# Redesigning a minibinder against a bacterial HMG box domain

A tryptophan stands out on the helical surface of the target, a bacterial HMG box domain-containing protein. It shares the site with a tyrosine, methionines and several long, positively charged side chains. All structures and binding effects here come from computation, and they may be mistaken.

Target sequence: MTTTQQIVNQFTTNVDTEKEYTRAELGKILTQVYHEITSDKKVKTEKKPKKEKKEKSDDDEPKKKREPTAYNLFVKEQMPLIKEEFPELSRQDLMRKVGEAWKASKE

Starting binder, 93 residues: SNVIEDFLEELREVLERLPRRLRREIIDLFRIQFDIMRDLAREGYDEDQLEDAFDTFLEFIRESFEDHPEIFEEVEELLRENMPDLIRYFLNN

The predicted pose of the binder on its target:
Amino acid sequence: MTTTQQIVNQFTTNVDTEKEYTRAELGKILTQVYHEITSDKKVKTEKKPKKEKKEKSDDDEPKKKREPTAYNLFVKEQMPLIKEEFPELSRQDLMRKVGEAWKASKE
Amino acid sequence: SNVIEDFLEELREVLERLPRRLRREIIDLFRIQFDIMRDLAREGYDEDQLEDAFDTFLEFIRESFEDHPEIFEEVEELLRENMPDLIRYFLNN
């Protein structure tokens, strides 16, 4: 049985077609199934204690709270300008250059 | 030996199906962003502000996953699951 077939079989077993799931819930189930199948195939089987203690308090509505930070505004404004000025930069070098410009602006 | 390297190890597994070139690019981008996060924490940014910086980073790297939107969703989920531990690391180190 192929790995893909195992994933499909396990996903079908874990999902109740009579239930309504959100996209996020289905994605979580698929990710868990994928890790179960591939983990059995790989030696890396870290039985991490499902990070249930983090984000479990799911505070209030996760929306863009207050104003963007100075860093976020700087990146939004400068990234396109630096990309336009240096269109051949790799994405890594573009990010480095934006980060360097931020540090320079703070001095 | 720390939260960063543990995260990167898990990230490499998520990126396993990508072309080698793209996997290297994404790993490099995460390392660069982590350096920026450390600088921001030392400038006094709090947890919410560091989270906003990660959100901006996710928007930036989404472009690299144009042909692999399902893998981007896995990357985003992995980052968000680990974000509290990563931010705590940057605030304390």
């Amino acid at each position: 049985m192929t790995t893909t077939q195992q994933i499909v079989n396990q996903f079908t077993t874990n999902v109740d077609t009579e239930k309504e799931y959100t996209r996020a819930e289905l994605g979580k189930i698929l990710t868990q199934v994928y890790h179960e199948i591939t983990s059995d195939k790989k030696v890396k089987t870290e039985k991490k204690p499902k990070k249930e203690k983090k984000e479990k308090s799911d505070d209030d509505e996760p929306k863009k709270k207050r104003e963007p930070t100075a860093y976020n505004l700087f990146v939004k404004e400068q990234m396109p300008l630096i990309k336009e000025e240096f269109p051949e930069l790799s994405r890594q070098d573009l990010m480095r250059k934006v980060g360097e410009a931020w540090k320079a602006s703070k001095e | 030996s720390n939260v960063i390297e543990d995260f990167l190890e898990e990230l490499r597994e998520v990126l396993e199906r990508l072309p080698r070139r793209l996997r290297r690019e994404i790993i490099d981008l995460f390392r660069i962003q982590f350096d920026i996060m450390r600088d921001l924490a030392r400038e006094g940014y709090d947890e919410d502000q560091l989270e906003d910086a990660f959100d901006t980073f996710l928007e930036f790297i989404r472009e690299s996953f144009e042909d692999h939107p399902e893998i981007f969703e896995e990357v985003e989920e992995l980052l968000r699951e680990n974000m509290p531990d990563l931010i705590r690391y940057f605030l304390n180190n």

The binder meets the site with its second and third helices and the loop between them. Binder L40 and Y45 lie against target Y71, L40 also reaches W102, and binder L29, F57 and F60 gather around target M95. Every change below is made in the binder, and each variant is compared with the working design, the best one so far.

## L29S

L29S ranks far lower than the starting design. In helix 2, the leucine rests against target R91, Q92 and M95; with serine, the complex can no longer be modelled with confidence. A small polar side chain probably cannot cover the methionine and the carbon stretches of its neighbors. L29 stays.

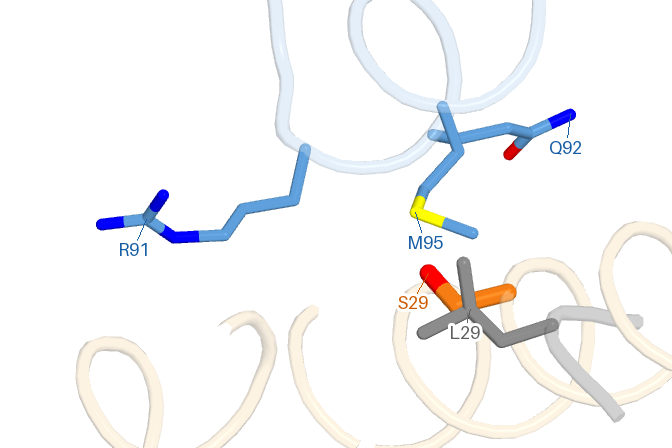
L29S beside target R91, Q92 and M95, with the old side chain gray, the new one orange and target residues blue. Dashes in these pictures mark polar contacts in a single prediction; some don't hold up in repeat predictions, and the text doesn't count them.

## E10D and F60W

Together, E10D and F60W have a negative predicted effect. Position 10, in helix 1, makes no lasting target contact either way. In helix 3, F60 touches target M79, R91, L94 and M95, and its backbone hydrogen-bonds to R91. Tryptophan keeps all of this except L94, while the binder moves and its D28 leaves target Q92. The larger ring may fit less well, though the changes are not separated. Neither is kept.

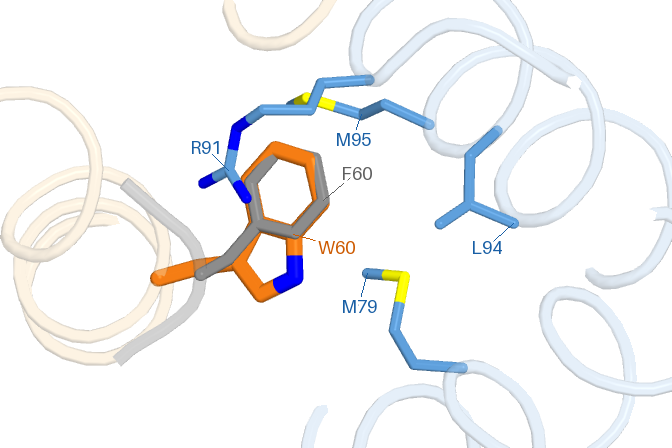
F60W with target M79, R91, L94 and M95.

## E73R

E73R leaves the ranking about where it was. Neither glutamate nor arginine engages the target from this helix 4 position, which may be why reversing the charge matters little. The binder settles differently, and its D39 no longer leans on target K103. The change is not adopted.

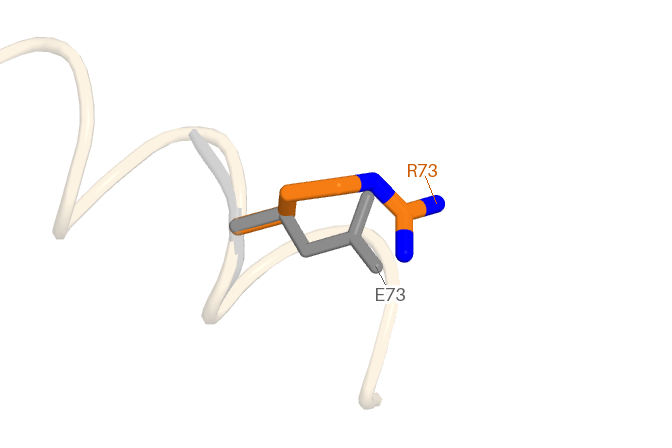
E73R, with no target residue near enough to draw.

## E16R

The predicted effect of E16R is neutral. This helix 1 position stays clear of the target before and after, so the new positive charge has no evident partner, even though the binding orientation moves. The starting sequence remains the working design.

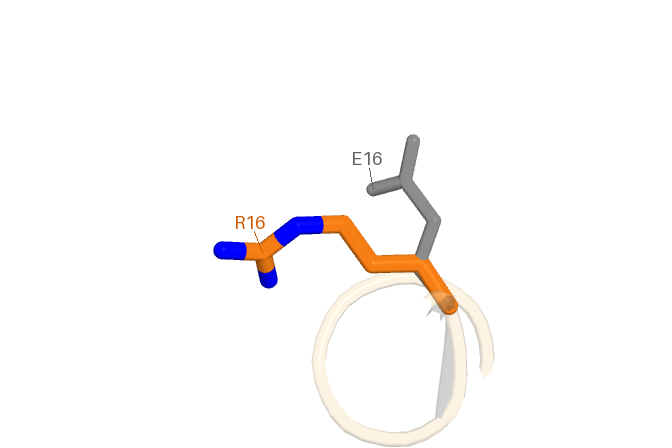
E16R, without any target residue in drawing range.

## F57V

F57V is expected to enhance affinity. Both side chains touch target M95 from helix 3, but with valine the binder repositions. Binder E25 trades its salt bridge with target R91 for hydrogen bonds to S90 and Q92, and binder L22 arrives at Q92 as D28 and I32 leave it. Plausibly, the smaller side chain preserves the hydrophobic contact while letting the helices sit more favorably. F57V enters the working design.

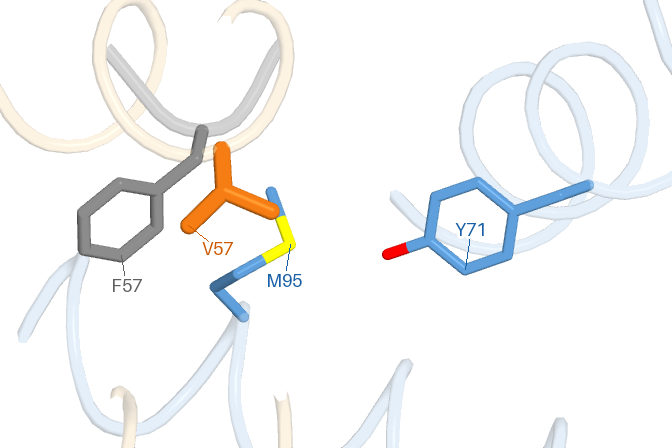
F57V next to target Y71 and M95.

## E25M and I61V

The variant with E25M and I61V ranks much lower and yields no dependable model of the complex. In helix 2, E25 hydrogen-bonds to target S90 and Q92, despite the like charge of D93 nearby. In helix 3, I61 rests on the same Q92. Methionine is a poor hydrogen-bond partner and valine has less reach, so either or both could undermine this patch. Both are dropped.

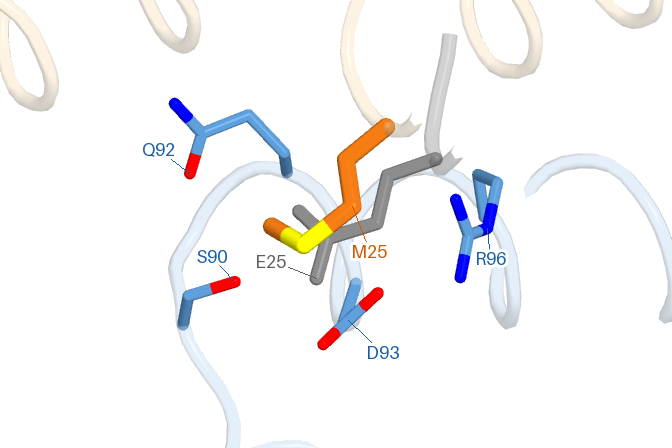
E25M among target S90, Q92, D93 and R96.

## L29F and E77S

Combining L29F with E77S is expected to reduce affinity sharply, and the binder's placement becomes uncertain. L29 now nestles against target Q92, M95 and R96, while E77 in helix 4 has no regular partner on the target. That makes the rigid, bulky ring the likelier culprit, without proving it. Alongside L29S, the result suggests that this spot needs leucine's size and shape as well as hydrophobicity. The working design is unchanged.

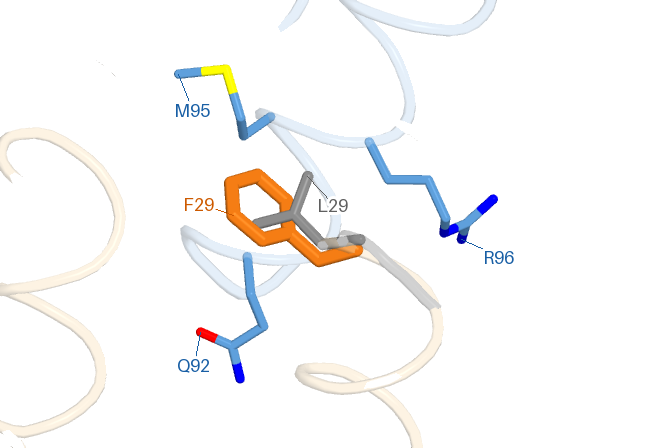
L29F overlaid on the earlier complex, with target Q92, M95 and R96.

## D48E and E77M

With D48E and E77M, the design ranks about the same. D48, in helix 3, forms a salt bridge with target K64 that the longer glutamate does not keep. The binder shifts, its D46 loses a salt bridge with target R66, and the new M77 touches target T31. These losses and the gain may cancel, or all may be peripheral. Neither change is carried forward.

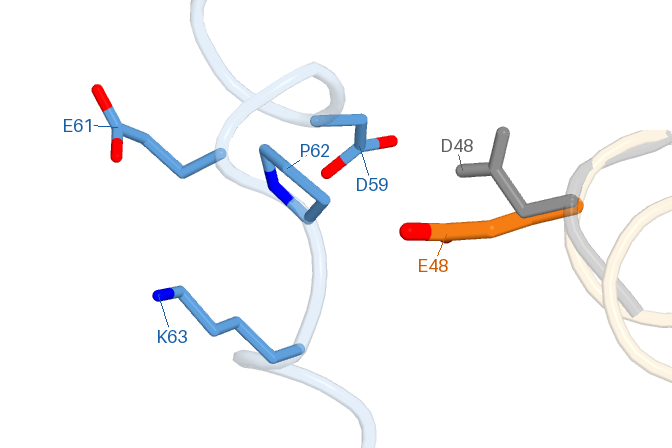
D48E near target D59, E61, P62 and K63.

## Y45I and E77A

For Y45I with E77A, the predicted effect is strongly negative, with no reliable binding arrangement. From the loop between helices 2 and 3, Y45 lies against target T69 and Y71 and hydrogen-bonds to the backbone of Y71. Isoleucine has neither the flat ring nor the hydroxyl. Since E77 is not a consistent contact, losing the tyrosine is the more likely cause. Both original residues stay.

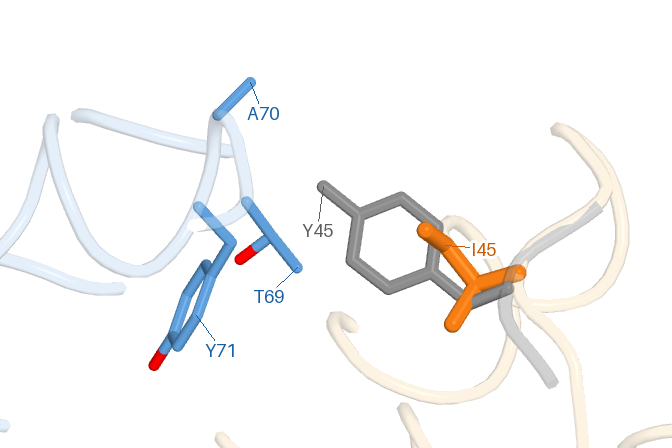
Y45I placed on the earlier complex, beside target T69, A70 and Y71.

## A53V

A53V ranks lower. Alanine and valine both contact target Y71 from helix 3, and in the shifted complex binder I32 even gains a contact with target G99. The contacts alone do not explain the decline. Valine may crowd the tyrosine or suit the helix less well than alanine, which is retained.

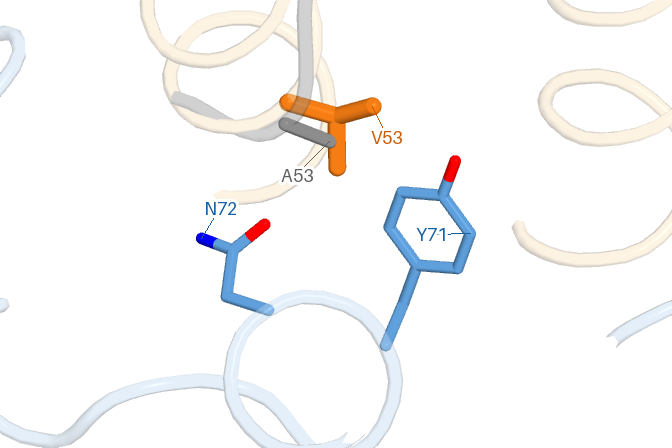
A53V with target Y71 and N72.

## S64R

A large drop in affinity is predicted for S64R. The helix 3 serine hydrogen-bonds to target Q92, whereas arginine lies against target R91, bringing positive charges together. The binder moves: its L29 and I32 pick up contacts, but L22 leaves target Q92 and E25 loses its hydrogen bonds to S90 and Q92. Repulsion and added bulk probably disrupt this polar corner, so S64 stays.

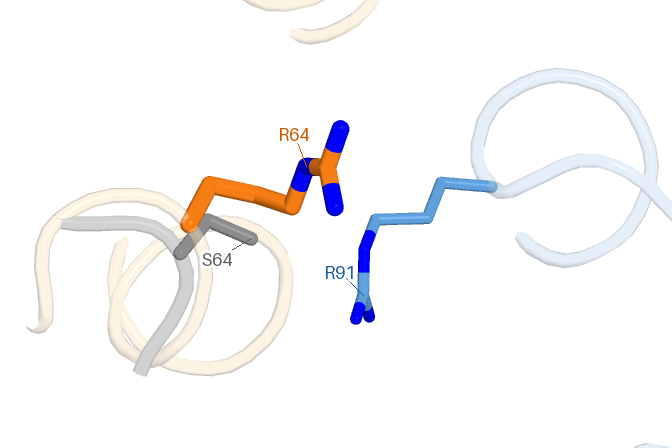
S64R beside target R91.

## T56F

T56F has a strongly negative predicted effect. The helix 3 threonine only grazes target N72, V75 and M95, while phenylalanine presses against V75, M79 and M95. That looks like better hydrophobic packing, but the binder is displaced. Its E25 returns to target R91 and gives up the hydrogen bonds to S90 and Q92, and its L22 loses Q92. The ring seems to act as a wedge, undoing much of the rearrangement seen with F57V. It is not kept.

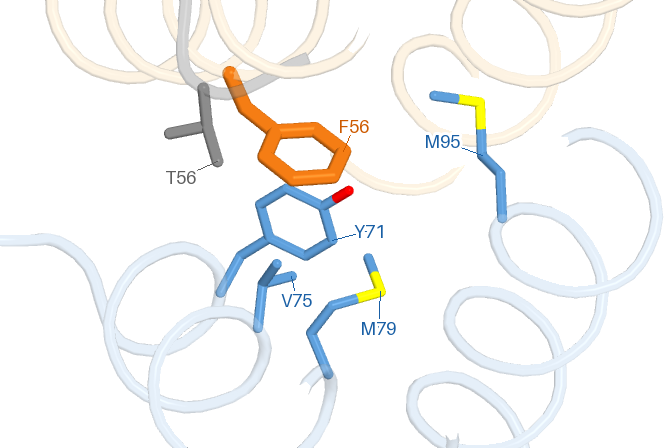
T56F among target Y71, V75, M79 and M95.

## F60D

F60D falls far down the ranking. Aspartate retains the backbone hydrogen bond to target R91 and the contact with M95, and adds a salt bridge with R91. However, it loses target M79, and the binder shifts. The ion pair apparently cannot repay the cost of replacing a ring with a charge beside methionines. Phenylalanine, which also outranks the variant containing tryptophan, stays.

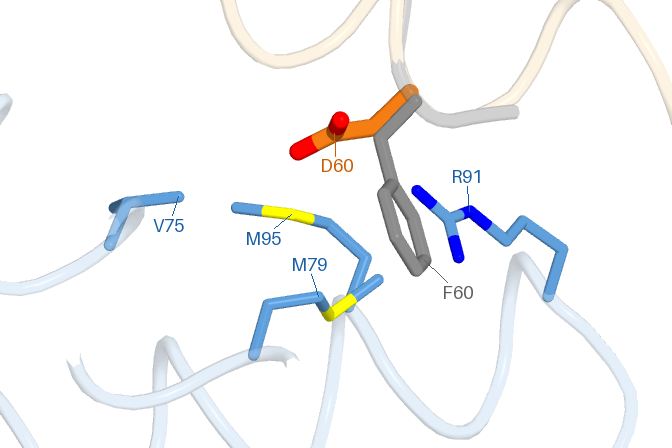
F60D with target V75, M79, R91 and M95.

## Y45V and E70A

Y45V together with E70A is expected to reduce affinity greatly, and no trustworthy complex emerges. E70, in helix 4, has no stable target contact. Valine at 45 cannot reproduce the tyrosine's broad contact with target T69 and Y71 or its hydrogen bond. Both Y45 variants carry another change, but their shared outcome points to the tyrosine. Neither change is taken up.

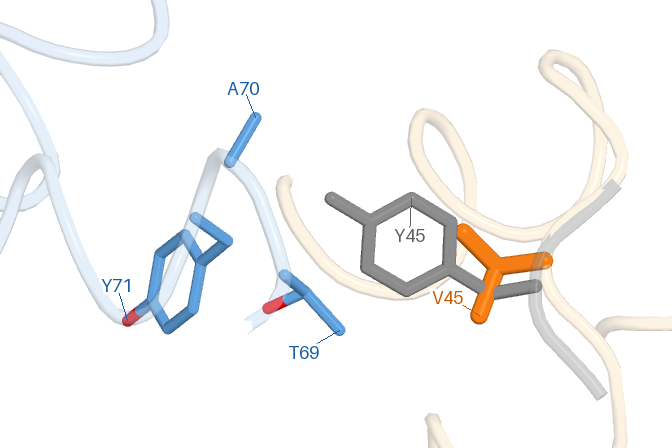
Y45V overlaid on the earlier complex, with target T69, A70 and Y71.

## D35E and L78F

The predicted effect of D35E with L78F is positive. In helix 2, D35 only brushes target K103, while the longer glutamate forms a salt bridge with it. As the binder adjusts, its D39 gives up its own bridge to K103, I32 gains target G99 and leaves E100, and L22 leaves target Q92. Position 78, in helix 4, stays off the target. A better-placed ion pair could explain the gain, but F78 might contribute through the binder's own fold. Both join the working design.

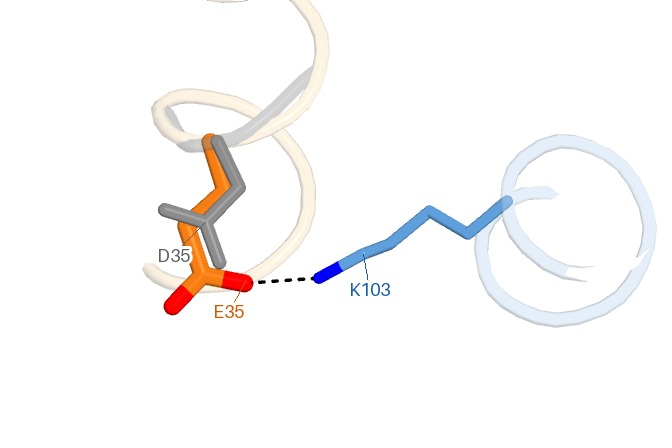
D35E and target K103.

## E25R and D85Y

Pairing E25R with D85Y gives a lower rank. Arginine removes the like-charge approach to target D93 and still hydrogen-bonds to S90, but the hydrogen bond to Q92 disappears, as does binder I26's contact with Q92. In helix 4, Y85 touches target H35, where aspartate had no steady partner. As in the E25M variant, a weaker hold on Q92 may be responsible, although neither variant isolates position 25. Both changes are set aside.

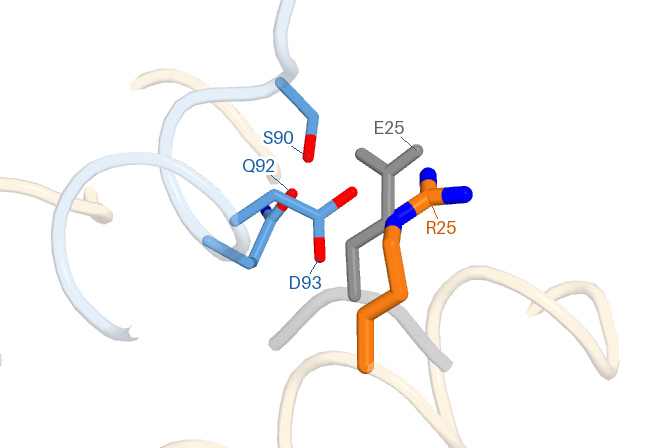
E25R near target S90, Q92 and D93.

## E13K

E13K is expected to leave affinity essentially unchanged. The binder's placement shifts, but neither side chain holds a target contact. As at position 16, charge on this part of helix 1 seems to matter little. E13 stays.

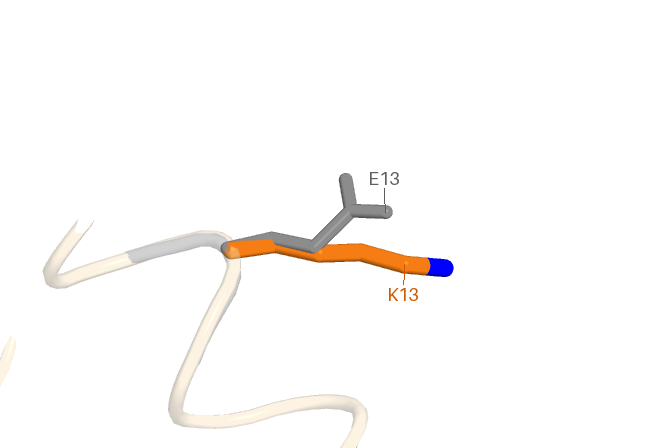
E13K, with no target residue close enough to show.

## E13Y and E63Q

E13Y plus E63Q ranks level with the working design. The new tyrosine reaches target R23. In helix 3, glutamine still lies along target R91, replacing the glutamate's salt bridge with a hydrogen bond. A neutral polar partner may be enough for R91, unless the tyrosine masks a loss. Neither change is retained.

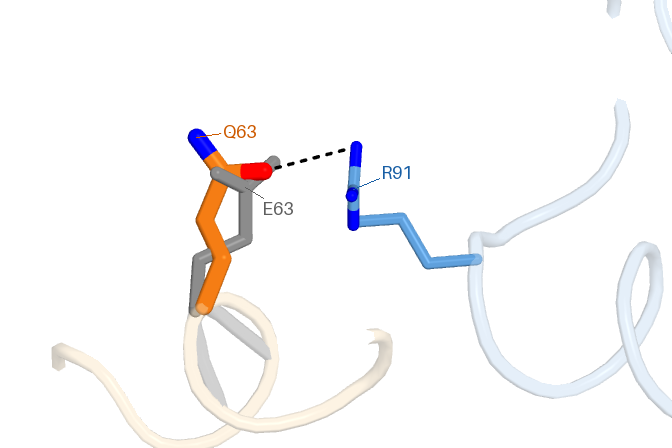
E63Q beside target R91.

## The resulting design

The best design carries D35E, F57V and L78F. It ranks far higher than the start, and its interface is predicted with confidence.

Final sequence: SNVIEDFLEELREVLERLPRRLRREIIDLFRIQFEIMRDLAREGYDEDQLEDAFDTVLEFIRESFEDHPEIFEEVEEFLRENMPDLIRYFLNN

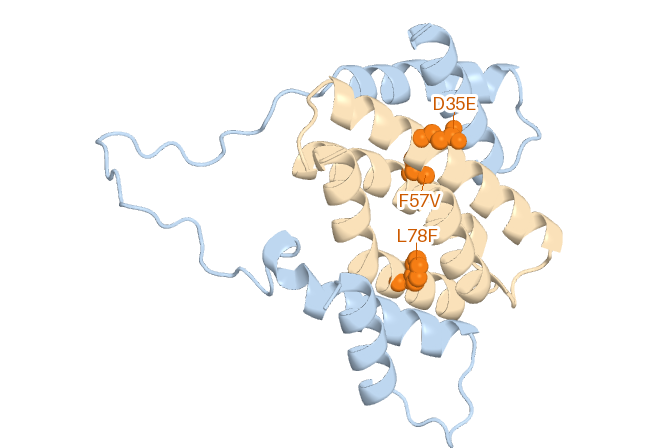
The final complex, with the target pale blue, the binder pale orange and side chains that differ from the start as orange spheres.

## What this target wants from a binder

The predictions favor closely fitted hydrophobic side chains around target M95: leucine at binder position 29, valine at 57 and phenylalanine at 60, with a modest threonine at 56. At target Y71, they favor tyrosine at binder 45, for its ring and hydrogen bond, and a small alanine at 53. Binder I36 and L40 cover target Y71 and W102 in the model, though neither is varied here.

Around these patches, the favored polar partners are binder E25 for target S90 and Q92, binder S64 for Q92, and binder E35 for target K103, the last tested only alongside L78F. At binder 63, glutamate or possibly glutamine suits target R91.

The predictions discourage extra bulk at binder 53 and 56, and probably at 29 and 60. They also disfavor serine at 29, aspartate at 60, aliphatic replacements for Y45, and arginine at 64 beside target R91. Charge reversals away from the interface make little difference, and a new contact is no sure gain when it comes at the expense of the fit around target Q92 and M95.